Designing a small binder against a DUF86 domain-containing protein

The surface this binder covers is a short helical stretch of the target, the loop that follows it and the start of the next helix. The target is a DUF86 domain-containing protein, and the binder is an 88-residue helical miniprotein. All structures and binding effects here are computed, and none has been measured.

Target sequence: MKDDRVYLQHIVECLDAIADYTSEGRDRFLADRKTQKATLRDLQELAESTQRRSSELKGRHADLPWAAITGFRNVLVHDYLGISLSRVWDITQRDLPTLRAAVVLMLAETQSRGPTG

Starting binder: PPLTAEEAKDALIERARRIVERAGTPEDMRRALFRLLDDARREGGDEVFTAEYVAQRKALVDDLIDDFDDLDDAKESMRAALDLFRPQ

Modelled complex:
């Protein structure tokens, strides 16, 4: 109960930080190594937090690409220096807003199921 | 035209994609991907596919296999991993 909410809140915090890091545009992101490293670090923490979610919560949201997130995390752990930063940029702009919306819904569900559920 | 390291790695990624889609089990996928990496090193020379590069990619493949019993999940995970190495 409390564990899922803690991880979901951390995911939102990582997503918001990444949005801030990428707020100055693609060219700035691709040129700034410090911003790249911060973004990759928070992407790894985001992905690790999704792995700690309960099997019940993942089952209720089976439309999310849980296995893809795990694969993404494994690349970050094994070889983040070989990653295409252009692909990372695409992920931050196309995929993360959709993930954020889903996590917000999960947070709302967790509150509804809290003390009464 | 001269062979570049990037072109060789792109070709490797595309061959890996075909292996992933055609695999019948996670173990068959692992074995075929390991063979692909070994063949690339043997055929492409040490300058493009170093021993360290191959070892890192084998470790990634092993980690993905160990995480999943379900073939569809292993394929989804591997597709995501391969997309991160695509050039712009």
């Amino acid at each position: 109960m409390k564990d899922d909410r803690v991880y979901l809140q951390h995911i939102v915090e990582c997503l918001d930080a990444i949005a801030d890091y990428t707020s100055e545009g693609r060219d700035r992101f691709l040129a700034d190594r410090k911003t790249q490293k911060a973004t990759l670090r928070d992407l790894q923490e985001l992905a690790e937090s999704t792995q700690r979610r309960s099997s019940e919560l993942k089952g209720r949201h089976a439309d999310l690409p849980w296995a893809a997130i795990t694969g993404f995390r494994n690349v970050l752990v094994h070889d983040y220096l070989g990653i295409s930063l252009s692909r990372v940029w695409d992920i931050t702009q196309r995929d993360l807003p959709t993930l954020r919306a889903a996590v917000v819904l999960m947070l709302a569900e967790t509150q509804s199921r809290g003390p009464t559920g | 035209p001269p062979l570049t390291a990037e072109e060789a790695k792109d070709a490797l990624i595309e061959r890996a994609r075909r292996i992933v889609e055609r695999a019948g089990t996670p173990e068959d996928m692992r074995r075929a991907l390991f063979r692909l990496l070994d063949d690339a090193r043997r055929e492409g020379g040490d300058e493009v596919f170093t021993a360290e590069y191959v070892a890192q990619r084998k470790a990634l493949v092993d980690d993905l296999i160990d995480d999943f019993d379900d073939l569809d999940d292993a394929k989804e995970s591997m597709r995501a991993a391969l997309d991160l190495f695509r050039p712009q």

The binder makes contact through its third and fourth helices and adjoining loops. Each trial mutates the best binder so far, the parent sequence, and is judged against it.

Trial 1 combines R57N and F85D. Arg57, in helix 3, forms a salt bridge with target Asp79, and Phe85, in helix 4, rests on target Val75 and Gly82. The variant is predicted to bind far worse and cannot be placed reliably on the target. Putting a carboxylate on a nonpolar patch is a plausible cause, though the salt bridge goes too.

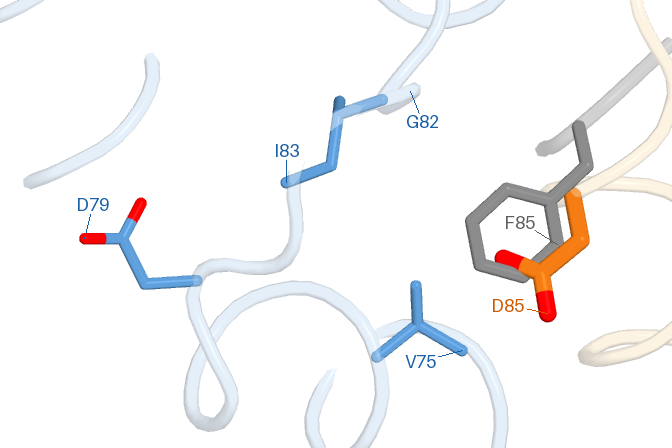
F85D beside target Val75, Asp79, Gly82 and Ile83, with the old side chain gray, the new one orange and target residues blue. In every panel, a dashed line is a polar contact in that particular model; the discussion ignores those that don't recur across predictions.

Trial 2 makes D67E and L84Y. Asp67, in helix 3, hydrogen-bonds to target Asn74. Leu84, in helix 4, nestles among target Phe72, Val75 and Ile91, with a backbone hydrogen bond to target Ser84. The modelled interface becomes much weaker, and no trustworthy arrangement emerges. Tyrosine may fit poorly where leucine sat, or the longer acid may miss its partner.

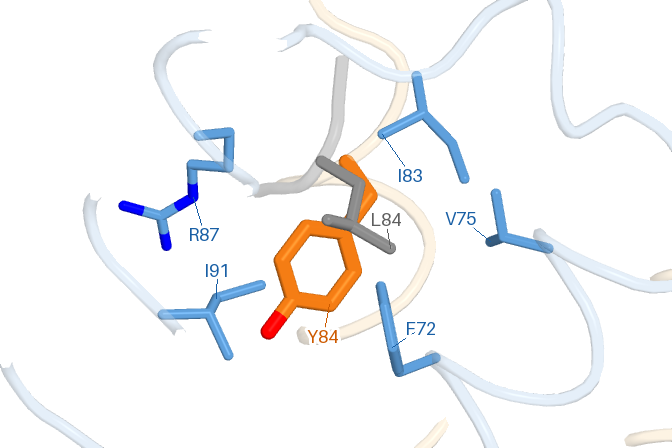
L84Y with target Phe72, Val75, Ile83, Arg87 and Ile91.

Trial 3 tests Q56E and R86M. Gln56, in helix 3, grazes target His78 and Asp79. Arg86, in the tail, makes a backbone hydrogen bond to target Ser84 and lies against the likewise positive target Arg87. Predicted affinity rises above the parent's, and both mutations are kept. Glu56 only brushes target His78, Met86 lightly meets target Ser84 and Arg87, and binder Asp63 gains a backbone hydrogen bond to target Asn74. Relief of charge repulsion is a likely reason, though neither mutation is tested alone.

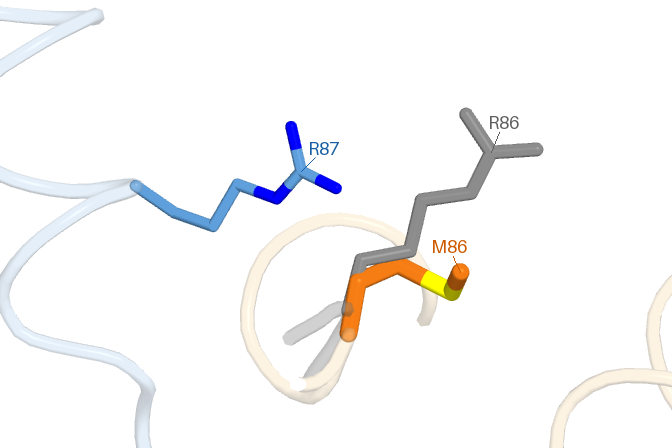
R86M next to target Arg87.

Trial 4 brings F85L and Q88N. Phe85 now covers target Val75, Gly82 and Ile83, and the terminal Gln88 leans on target Ser86. This variant is expected to bind less tightly than the parent. Asn88 hydrogen-bonds to target Ser86, but Leu85 no longer reaches target Ile83, and the Asp63 backbone bond disappears. Leucine may cover this patch less fully than a ring does.

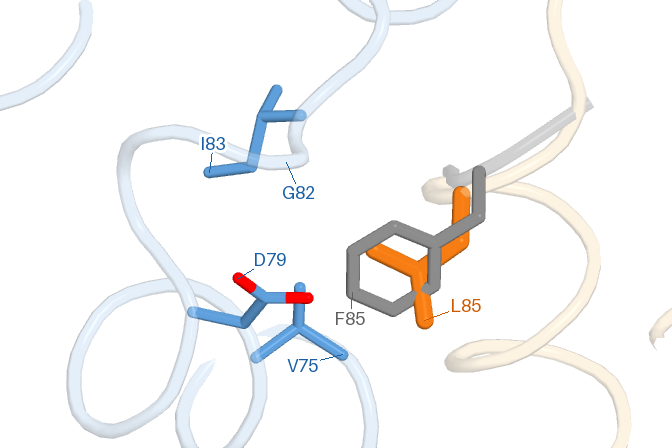
F85L with target Val75, Asp79, Gly82 and Ile83.

Trial 5 is E76R alone. Glu76, in helix 4, lies along target Pro65, Ala67 and Ala68 and hydrogen-bonds to the backbone of the alanines. Computed affinity falls. Arg76 merely skims those alanines, and the Asp63 backbone bond is lost. A carboxylate can accept hydrogen bonds from exposed amides at the start of a helix, which arginine cannot, and that may matter in this parent.

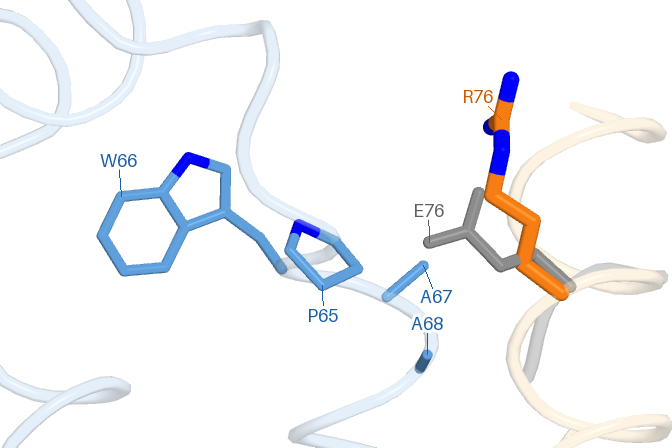
E76R with target Pro65, Trp66, Ala67 and Ala68.

Trial 6 pairs D63E with Q88K. Asp63, in helix 3, hydrogen-bonds to target His78 and has its backbone bond to target Asn74, while Gln88 touches target Ser86. The prediction is poorer binding. Glu63 keeps the histidine bond but only rests against target Asn74, and Lys88 makes glancing contact with target Ser84 and Ser86. Either the longer acid or the looser tail could be responsible.

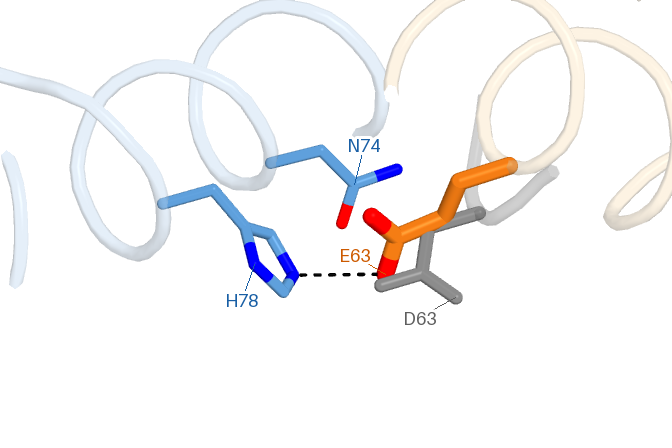
D63E with target Asn74 and His78.

Trial 7 introduces D67Y and M86Y. Asp67 is only in light contact with target Thr70 and Asn74, as is Met86 with target Ser84 and Arg87. The predicted interface weakens sharply, leaving no dependable binding mode. Such faint starting contacts do not explain the loss, although the rings may be hard to accommodate.

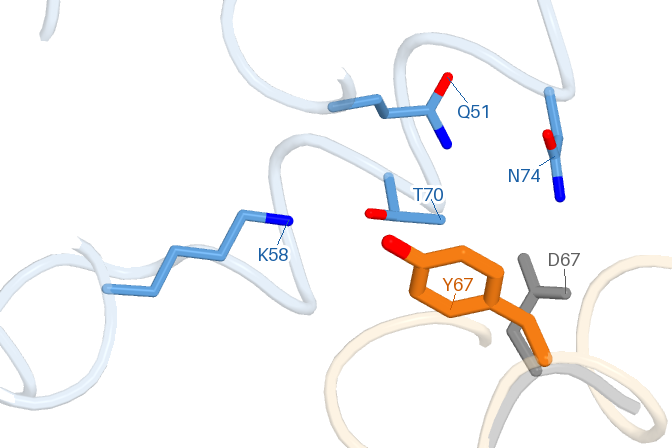
D67Y with target Gln51, Lys58, Thr70 and Asn74.

Trial 8 makes L84N and M86A. Leu84 sits against target Phe72, Val75 and Ile83, with its backbone bond to target Ser84, and Met86 brushes target Ser84 and Arg87. Modelled affinity sinks far below the parent's, and the binder's position is uncertain. I suspect the polar asparagine in a greasy hollow, but the alanine may contribute.

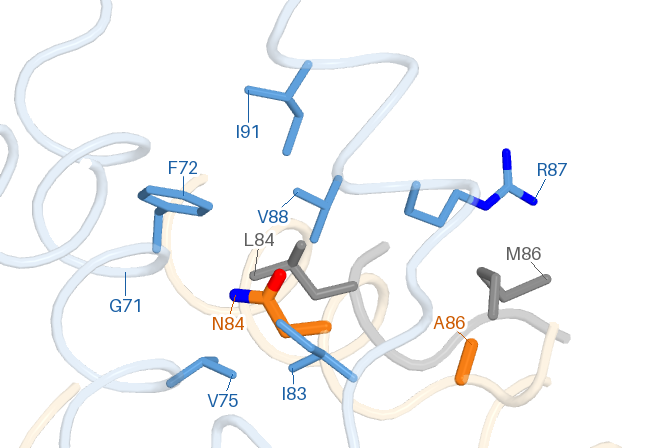
L84N and M86A, laid onto the parent's pose, with target Phe72, Val75, Ile83, Arg87 and Ile91.

Trial 9 tries L64N and S77A. Leu64, in helix 3, touches target Gly71, and Ser77, in helix 4, grazes target Ala67, Ala68 and Gly71. The variant is predicted to bind more tightly and becomes the parent sequence. Asn64 hydrogen-bonds to target Asn74, as does Asp67, which also settles against target Thr70. Ala77 keeps the same light contacts, while Asp63 loses its backbone bond and Glu76 its bond to target Ala67. Polar partners seem to suit target Asn74, though alanine may also help by stabilizing helix 4.

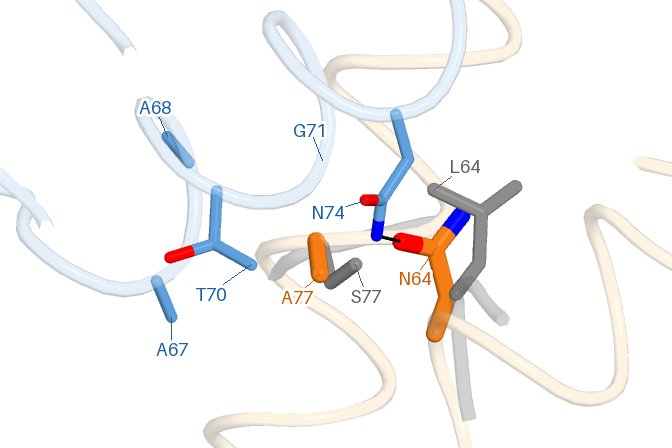
L64N and S77A with target Ala67, Ala68, Thr70, Gly71 and Asn74.

Trial 10 combines L60F and A77M. Leu60, in helix 3, lies on target Asn74 and Val75, and Ala77 skims target Ala67, Ala68 and Gly71. Expected affinity drops steeply, with no credible docked structure. Both side chains grow, so crowding against the target helix is a reasonable guess.

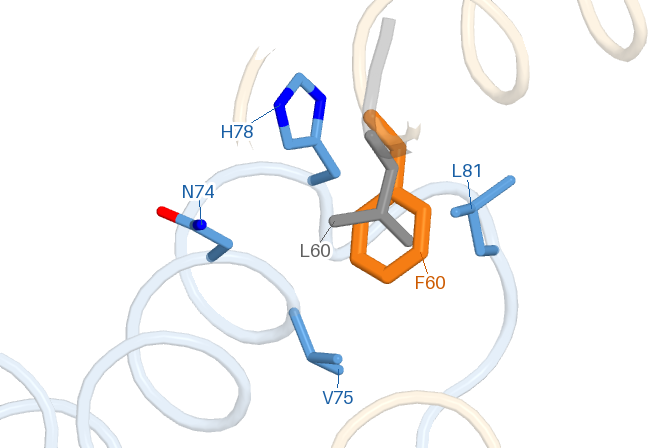
L60F with target Asn74, Val75, His78 and Leu81.

Trial 11 tests L60Y and E76Y. Leu60 has those same contacts, and Glu76 touches target Ala67 and Ala68, bonding to the latter's backbone. Binding is predicted to be much worse, and the complex cannot be modelled with confidence. Added bulk at either site could be the cause.

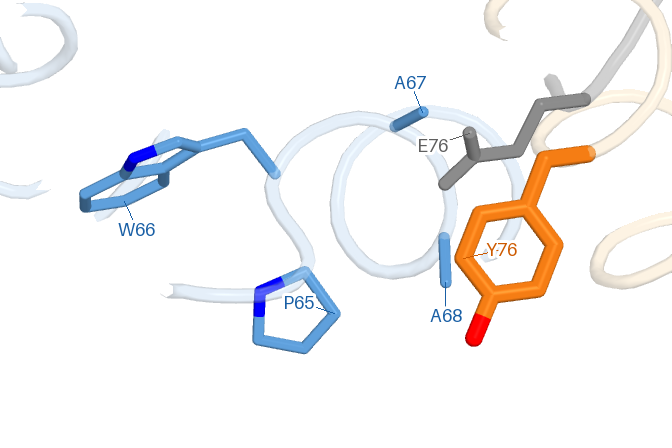
E76Y with target Pro65, Trp66, Ala67 and Ala68.

Trial 12 pairs E76R with M86Q. Glu76 sits as just described, and Met86 now makes a backbone hydrogen bond to target Ser84. The modelled interface is neither clearly stronger nor weaker, so the parent stays. Arg76 touches only target Ala67, and Gln86 brushes target Ser84 and Arg87. The contacts do not explain the tie. Glu76 may matter less in this parent than in trial 5, or glutamine may compensate.

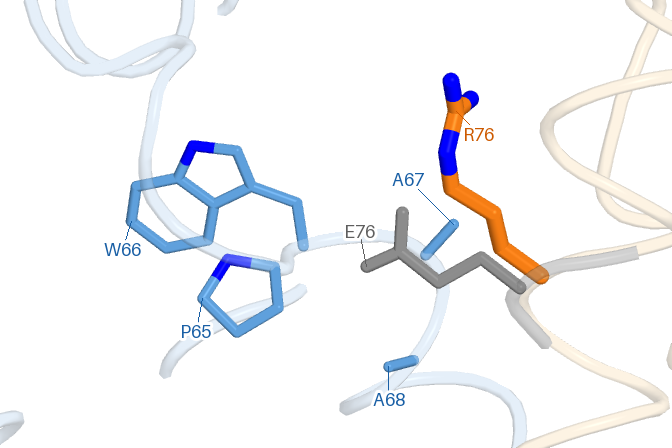
E76R beside target Pro65, Trp66, Ala67 and Ala68.

Trial 13 makes L60F and D63Y. Leu60 meets target Asn74 and Val75, and Asp63 touches target Asn74 and hydrogen-bonds to target His78. Predicted affinity ends up far below the parent's. Phe60 retains only target Val75, and Tyr63 leans on target His78 without a hydrogen bond. Binder Ala77 and Ala81 settle onto target Ala67 and Gly71, respectively, but this apparently cannot offset the rings' poorer fit around target Asn74 and His78.

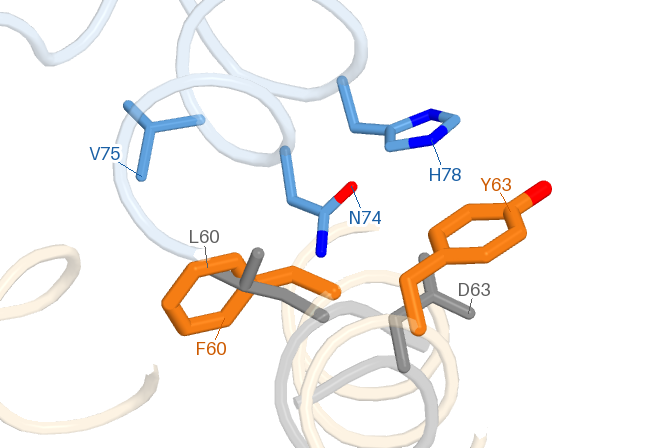
L60F and D63Y with target Asn74, Val75 and His78.

Trial 14 is R57F alone, replacing the arginine that pairs with target Asp79. The variant is computed to bind more tightly, and the mutation is carried forward. Phe57 lies against target Leu81, binder Tyr53 joins it there, and binder Glu52 and Glu56 reach target Tyr80. Burying the loop's hydrophobic side chains seems to be worth more than the salt bridge.

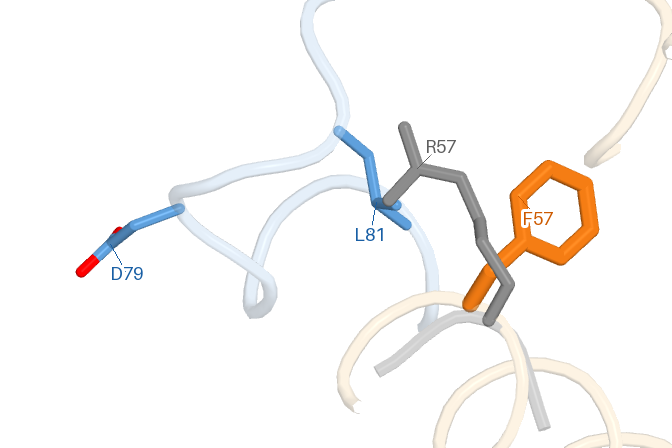
R57F with target Asp79 and Leu81.

Trial 15 introduces F85R and M86Y. Phe85 now spans target Val75, Leu81, Gly82 and Ile83, and Met86 has its backbone bond to target Ser84. Predicted affinity falls a long way. Arg85 keeps only target Val75 and Leu81, and Tyr86 finds no lasting contact, although Leu84 picks up target Ile83 and Arg87. A charge probably suits this patch badly, as in trial 1, but the tyrosine may share the blame.

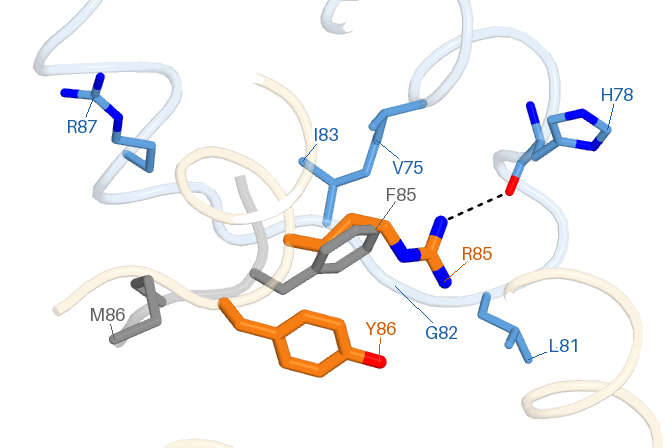
F85R and M86Y with target Val75, Leu81, Gly82, Ile83 and Arg87.

Trial 16 combines E56R and M86G. Glu56 hydrogen-bonds to target His78 and rests on target Tyr80 and Leu81, while Met86 bonds to target Ser84. The prediction is much poorer binding. Arg56 forms a salt bridge with target Asp79, Gly86 bonds backbone to backbone with target Gly82, and a few contacts appear elsewhere. However, binder Glu52, Tyr53 and Phe57 let go of target Tyr80 and Leu81, which likely outweighs those gains.

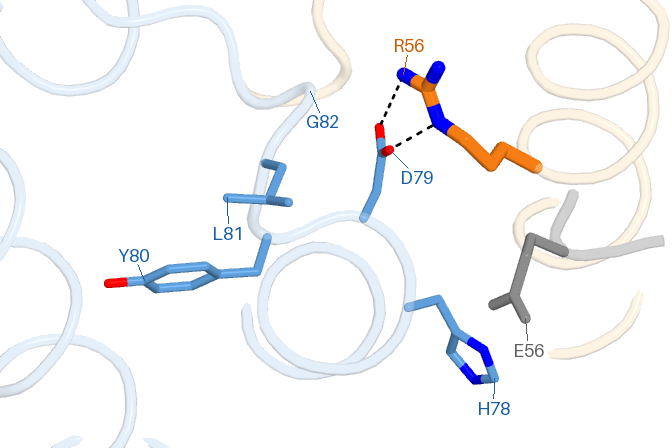
E56R with target His78, Asp79, Tyr80, Leu81 and Gly82.

Trial 17 makes A77F and L84Q. Ala77 grazes target Ala67, Ala68 and Gly71, and Leu84 sits among target Phe72, Val75 and Ile91, keeping its backbone bond to target Ser84. The modelled interface becomes far weaker, with no reliable placement. A ring in a tight space or an amide in a hydrophobic one could each account for it.

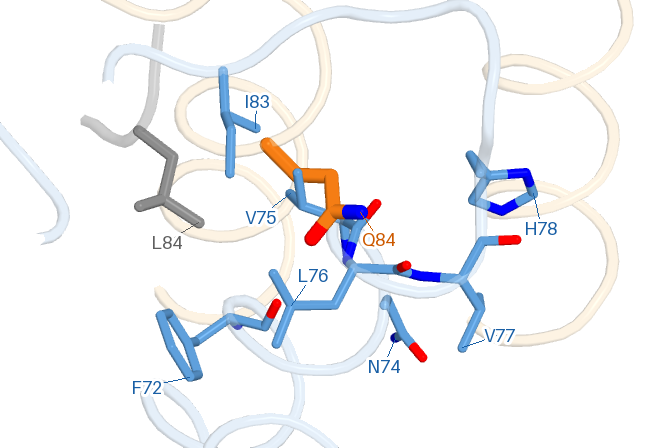
L84Q, laid onto the parent's pose, with target Phe72, Val75, His78 and Ile83.

The best design is the one from trial 14, carrying Q56E, R57F, L64N, S77A and R86M. It is predicted to bind far better than the starting binder, with a confidently modelled interface.

Final binder: PPLTAEEAKDALIERARRIVERAGTPEDMRRALFRLLDDARREGGDEVFTAEYVAEFKALVDDNIDDFDDLDDAKEAMRAALDLFMPQ

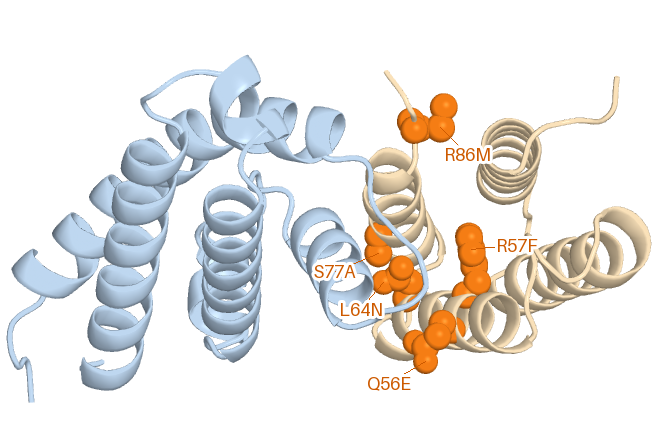
The final complex, with the target pale blue, the binder pale orange and the side chains that differ from the start as orange spheres.

The predictions favor a binder with a hydrophobic core to its interface: leucine at 84 against target Phe72, Val75 and Ile91, phenylalanine at 85 over target Val75 and the loop, and leucine at 60. An aromatic ring at 57, alongside binder Tyr53, covers target Leu81. Beside this core they favor polar partners, with binder Glu56 and Asp63 for target His78, and binder Asn64 and Asp67 for target Asn74. Binder position 77 does best small, 86 does best uncharged, and glutamate at 76 is a milder preference.

They disfavor polar or charged replacements at binder positions 84 and 85, rings at 60, 63, 67 and 77, tyrosine at 86, and a salt bridge to target Asp79 that costs contact with target Tyr80 and Leu81. Only R57F and E76R were tested alone, so the other preferences are inferred from paired mutations and modelled contacts.